Student: The target is a GIY-YIG domain-containing protein from candidate division Zixibacteria.

Target sequence: MPIHYPKHDFIDFYISTVPDKAGVYALWDETEIIFYGWTRDSIRGELYNHKHGRHGSCTRAAVYFNYQPTLFPDYKYRELIREFESEHNRPPRCHES

Starting minibinder: MSEEEFRRRVRAFIAHFVRLFLGHSDDPEEFRREAFDIARMHMFAYVPDLSPAQERFIREEAERGLRAYERLLRERRRRR

In silico complex, binder last:
């Protein structure tokens, strides 16, 4: 089950509205999800890290994001990845290396 | 979370959102379209099961934020 809408532009303004809590997030290009991530610490912090290139250039180039707070982010992350791989027969492209 | 802490967090977030929005857009209709939904999503991290009264409070505070934003926009425009 994907992260629910809405998506927001991947810019500092919208990232600043994200809670400093545990959860999962998706990064998107113009057409599809390119990365799923999770954190037990801070969704906002991880989104800033991606925006500033601290997790590489692939996710820095994202144009949208959305997120879901959860107490069990690793469990939810595995569900998201499994569902994506089932639908596309590959992981999201920024997980490919 | 106590009701007092919930209200305090909502007010603090709306104040934060107003100041962020002043640097983001000059369009009050964009503020109106986004403020409640963004504040509600933010508060899910603290209260996963928002009551109708809590959602109503968030909406009311978003409307107060809109009026504050509009005042700050007018003040900024007069200084130019």
């Amino acid at each position: 089950m994907p992260i629910h809408y809405p998506k927001h532009d991947f810019i500092d303004f919208y990232i600043s509205t994200v809670p400093d809590k545990a959860g999962v997030y998706a990064l998107w290009d113009e057409t599809e999800i390119i990365f799923y991530g999770w954190t037990r610490d801070s969704i906002r912090g991880e989104l800033y890290n991606h925006k500033h290139g601290r997790h590489g250039s692939c996710t820095r180039a994202a144009v949208y994001f959305n997120y879901q707070p959860t107490l069990f982010p690793d469990y939810k992350y595995r569900e998201l990845i499994r569902e994506f791989e089932s639908e596309h027969n590959r992981p999201p492209r920024c997980h490919e290396s | 979370m106590s009701e007092e802490e919930f209200r305090r967090r909502v007010r603090a977030f709306i104040a934060h959102f107003v100041r962020l929005f002043l640097g983001h857009s000059d369009d009050p209709e964009e503020f109106r379209r986004e403020a409640f939904d963004i504040a509600r999503m933010h508060m899910f991290a603290y209260v996963p099961d928002l009551s109708p009264a809590q959602e109503r409070f968030i909406r009311e505070e978003a409307e107060r934020g809109l009026r504050a934003y509009e005042r700050l926009l007018r003040e900024r425009r007069r200084r130019r």

Tutor: Nothing here is measured in a lab: the structures and all outcomes are computational predictions.

Student: What do L20I, E34L, M41Y and H42S do together in the first trial?

Tutor: Predicted affinity is far lower, so the starting sequence remains the working design. Originally, binder L20 rests on target F13 and S16, and M41 on target Y67, while E34 and H42 hydrogen-bond to target Y14 and the T17 backbone, respectively. The variant cannot be placed reliably, and no single mutation can be blamed.

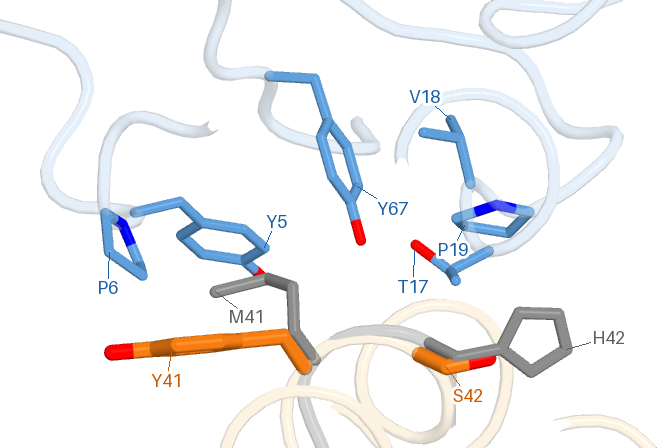
M41Y and H42S near target Y5, T17, P19 and Y67, with old side chains gray, new ones orange and target residues blue. The close-ups each come from a single predicted structure, whose polar contacts are dashed; the text goes by what most predictions agree on, which may be fewer bonds.

Student: What about H24Y?

Tutor: It lowers predicted affinity and is dropped. Binder H24 lies against target F13. The larger tyrosine may fit poorly there, but its modelled position is too uncertain to tell.

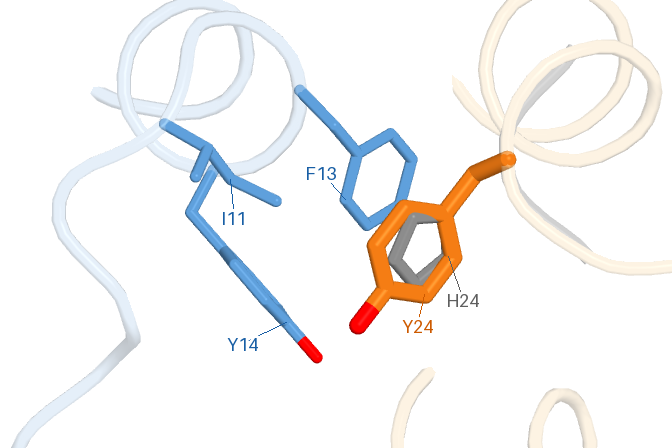
H24Y, overlaid on the earlier pose, near target I11, F13 and Y14.

Student: And H42W?

Tutor: Predicted affinity is higher, and W42 enters the working design. The histidine's hydrogen bond to the target T17 backbone goes, but tryptophan covers target T17, V18 and P19. A broad ring on this fairly nonpolar patch seems to outweigh both that bond and a lost contact between binder F13 and target T17.

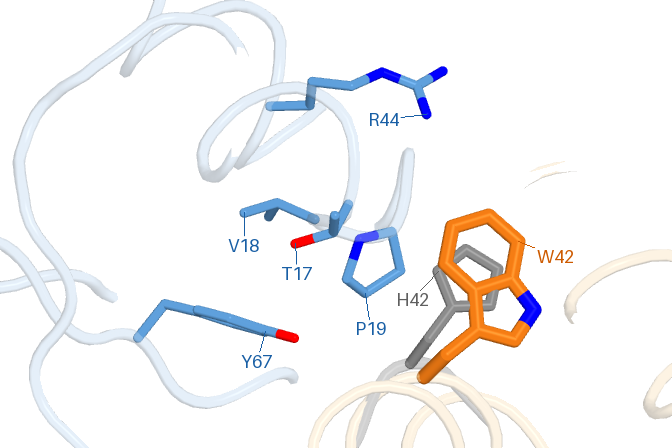
H42W beside target T17, V18 and P19.

Student: How does E30P fare?

Tutor: Predicted affinity falls, so E30 stays. Either residue only grazes target Y14, but contacts rearrange elsewhere, including binder F17 leaving target F13. Proline lacks the backbone hydrogen a helix needs, so it may distort the binder's second helix.

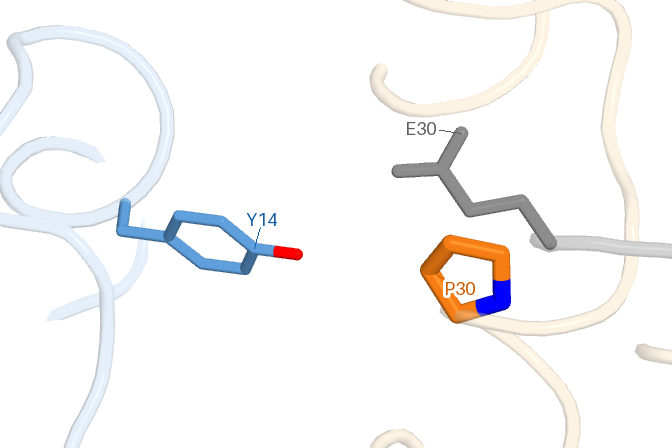
E30P beside target Y14.

Student: What happens with W42Y plus F44R?

Tutor: The pair gives much lower predicted affinity and is discarded. Binder W42 covers target T17 through P19, and F44 leans on target Y5. With a smaller ring at one site and a charge at the other, no dependable pose emerges to separate their effects.

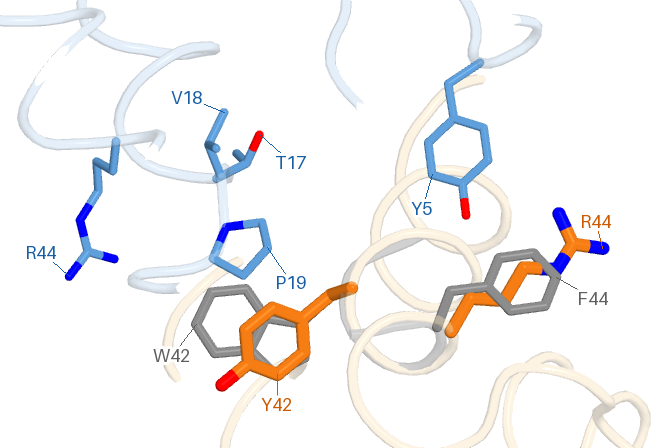
W42Y and F44R, overlaid on the earlier pose, near target Y5, T17, V18 and P19.

Student: What does F17Y do?

Tutor: Predicted affinity is far higher, and the mutation is kept. On the binder's first helix, either ring sits against target F13 and T17. The added hydroxyl may suit a partly polar environment, but no new hydrogen bond appears, and the contacts don't explain so large a gain.

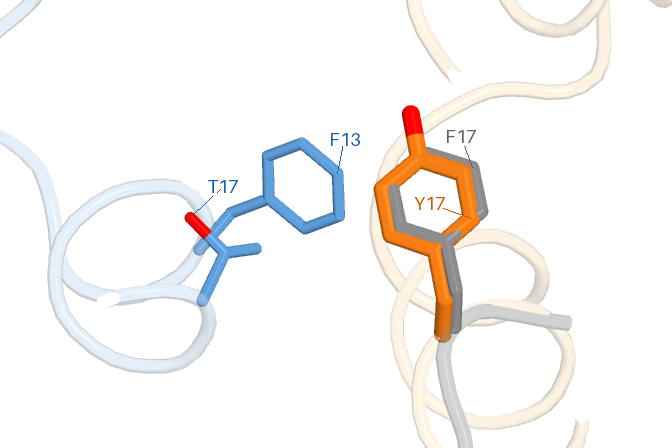
F17Y beside target F13 and T17.

Student: And M41H with W42Y?

Tutor: Both join the working design, as predicted affinity is higher. Binder M41 touches target Y5, Y67 and P69, whereas histidine touches Y5 and P6. Binder Y42 keeps target V18 and P19 but gives up T17. Its acceptance here casts suspicion on F44R in the earlier pair, though the surrounding sequence differs.

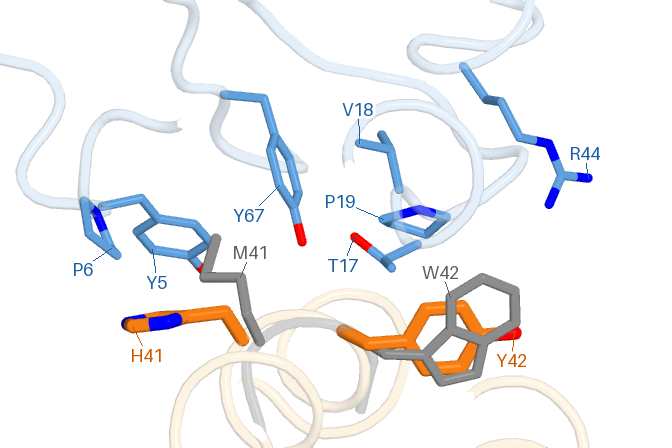
M41H and W42Y near target Y5, P6, V18 and P19.

Student: What comes of H16F, E30R, D37S and F44L?

Tutor: Together they raise predicted affinity, and all four carry forward. Binder position 16 trades a hydrogen bond to the target S16 backbone for packing against that residue. R30 hydrogen-bonds to target Y14, which glutamate only brushes. S37 gains a faint contact with target P6, while L44 has less contact with target Y5 than phenylalanine does. The new bond plausibly helps, but the credit belongs to the group.

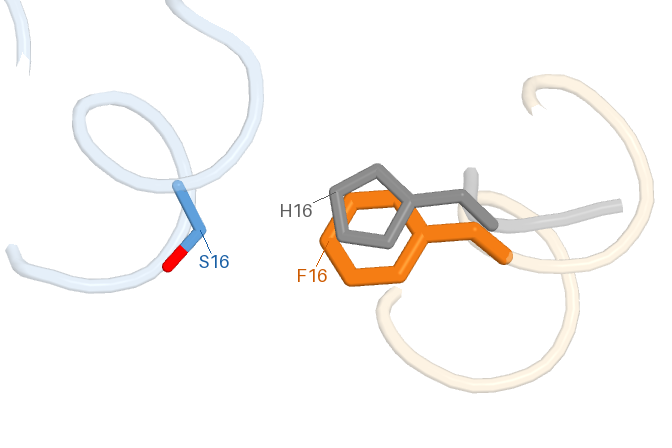
H16F beside target S16.

Student: How about F16V, L44F, A45I and Y46F?

Tutor: Predicted affinity drops sharply, and none is kept. In the working design, F16 meets target S16, L44 skims target Y5, A45 fits against target P19 and P69, and Y46 lies on target K21. Isoleucine might crowd the prolines, but without a trustworthy pose that is a guess.

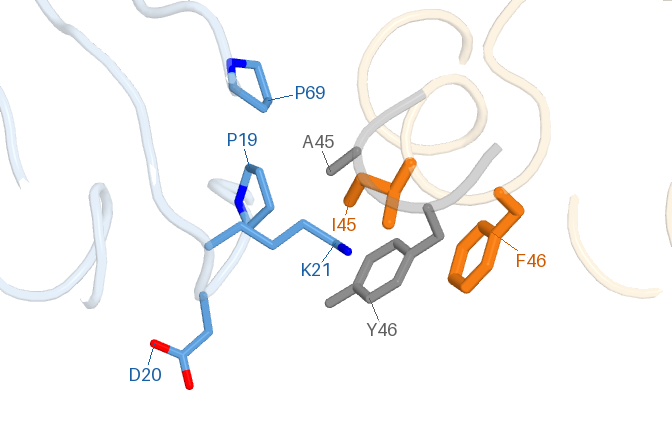
A45I and Y46F near target P19, K21 and P69.

Student: What if H41M restores the methionine?

Tutor: Predicted affinity is lower, so H41 stays. Methionine keeps the contacts with target Y5 and P6 and even adds Y67. This isolates a preference for histidine, perhaps for its flat, polar ring, and shows that touching more residues need not help.

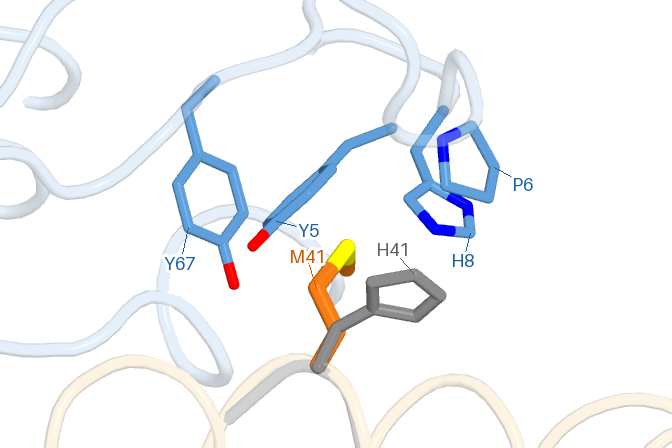
H41M among target Y5, P6, H8 and Y67.

Student: And Y46R?

Tutor: It is rejected, with far lower predicted affinity. Both side chains contact target K21, but a ring can lie along lysine's carbon chain and attract its charge, whereas arginine probably repels it. Binder F13 also loses target T17.

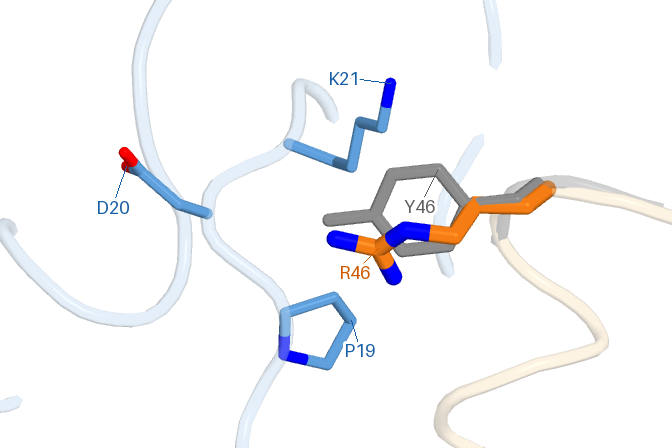
Y46R near target P19, D20 and K21.

Student: What do E34K and Y46W do?

Tutor: Predicted affinity is much lower, leaving the working design unchanged. Tryptophan still reaches target K21, but K34 hardly meets target Y14, and the hydrogen bonds to it from binder positions 34 and 30 both vanish. Lysine one turn from R30 may disrupt that arrangement, although tryptophan could also contribute.

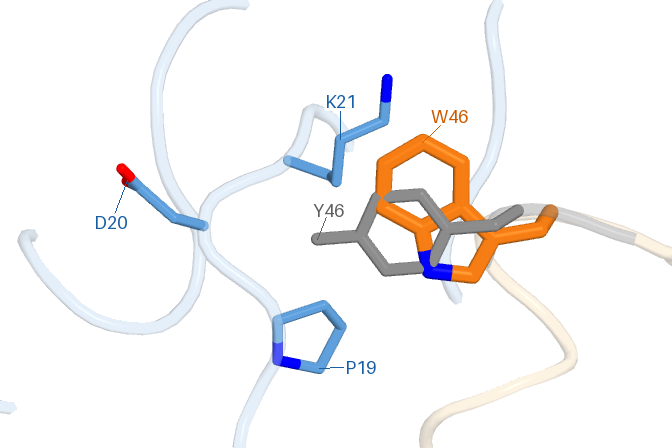
Y46W near target P19, D20 and K21.

Student: How does H41E compare?

Tutor: It comes out lower in predicted affinity, so histidine remains. Glutamate keeps target Y5, loses P6, adds Y67 and hydrogen-bonds to H8, while binder I38 loses its contact with target H8. The new bond may not repay the cost of partly burying a charge.

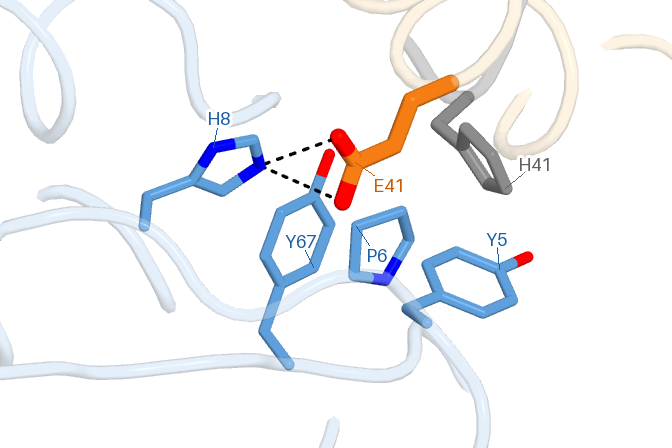
H41E among target Y5, P6, H8 and Y67.

Student: What about A45Y with Y46T?

Tutor: Predicted affinity falls steeply, and neither is adopted. Binder position 45 shifts from target P19 and P69 to K21 and P69, while threonine at 46 loses target K21 and finds no lasting partner. Apparently a tyrosine next door cannot replace Y46, or it is too bulky for alanine's place.

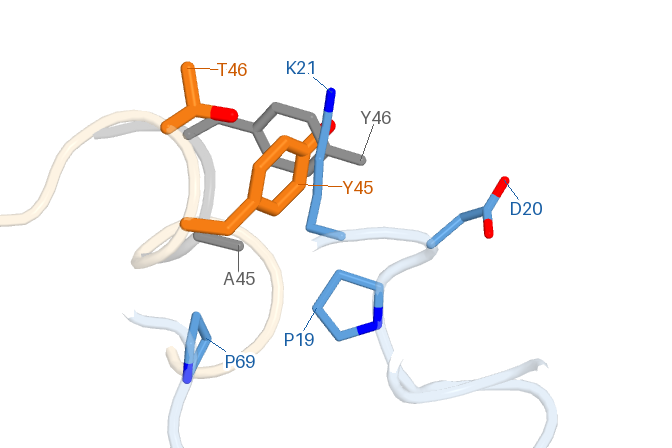
A45Y and Y46T near target P19, K21 and P69.

Student: And F21M with Y42V?

Tutor: Lower predicted affinity rules the pair out. Methionine preserves binder position 21's contact with target F13, but valine only skims target T17, P19 and Y67, where tyrosine rests on P19. Binder L20 also loses target S16. Valine may be too short, though losing either ring could matter.

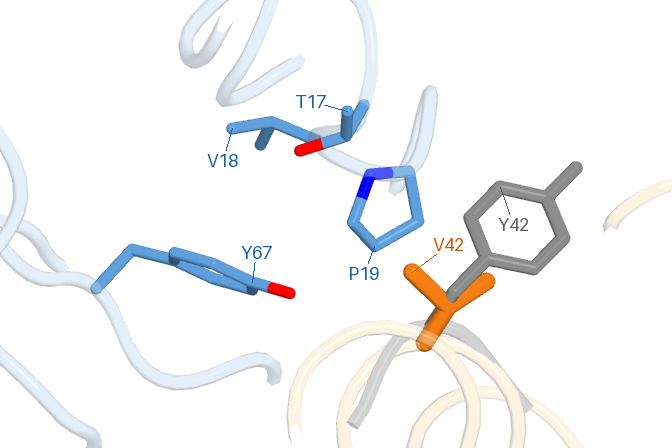
Y42V near target T17, V18, P19 and Y67.

Student: What does E34I do?

Tutor: Predicted affinity is far lower, so E34 is retained. Isoleucine still touches target Y14 but cannot hydrogen-bond to it. The binder shifts, with its F13 and F16 leaving target T17 and S16, which suggests that glutamate helps position the whole interface.

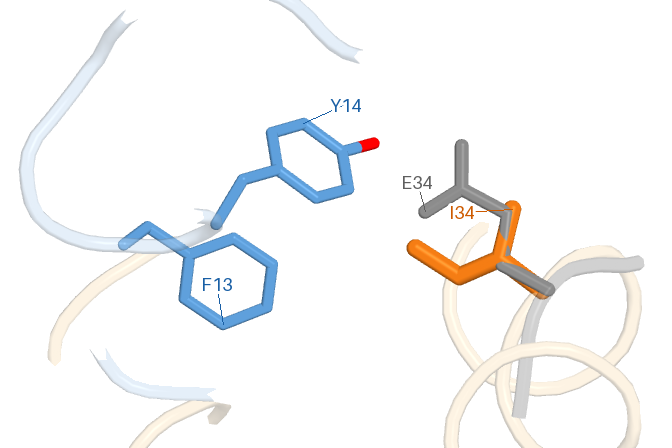
E34I beside target F13 and Y14.

Student: And F13Q on the binder?

Tutor: That lowers predicted affinity and is not kept. Phenylalanine rests on target T17, whereas glutamine makes no consistent contact. Binder Y17 and L20 also lose target F13 and S16, respectively, so the ring may help seat the first helix.

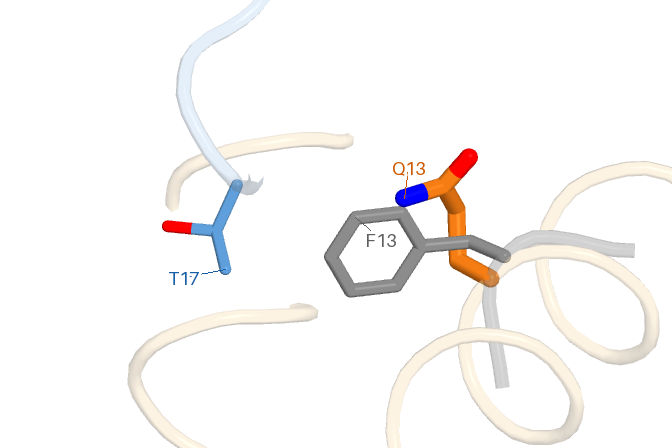
F13Q beside target T17.

Student: Which design is best overall?

Tutor: The working design, carrying H16F, F17Y, E30R, D37S, M41H, H42Y and F44L. Its predicted affinity is far higher than the starting design's, and its interface is modelled with confidence.

Final sequence: MSEEEFRRRVRAFIAFYVRLFLGHSDDPERFRREAFSIARHYMLAYVPDLSPAQERFIREEAERGLRAYERLLRERRRRR

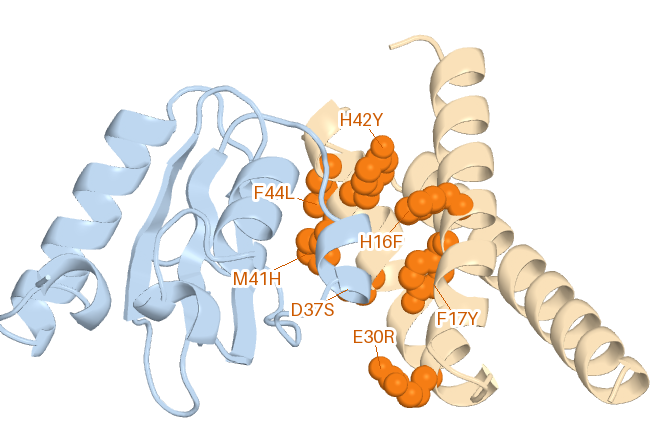
The final complex, with the target pale blue, the binder pale orange and mutated side chains as orange spheres.

Student: So what does this target want from a binder?

Tutor: The predictions favor a ring-rich first helix, with binder F13, F16, Y17, L20, F21 and H24 covering target F13, S16 and T17. Tyrosine at 17 gives the clearest single gain.

On the second helix, they favor hydrogen bonds to target Y14 from E34 and, less certainly, R30, with I38 packed alongside. They also favor histidine at 41 against target Y5 and P6, an aromatic at 42 over target P19, and tyrosine at 46 along target K21. A small residue at 45 seems to suit target P19 and P69, though larger ones appear only in combined mutations.

They disfavor losing the glutamate at 34, arginine at 46, proline at 30, glutamine at 13, tyrosine at 24, and methionine or glutamate at 41, even when the replacement adds contacts.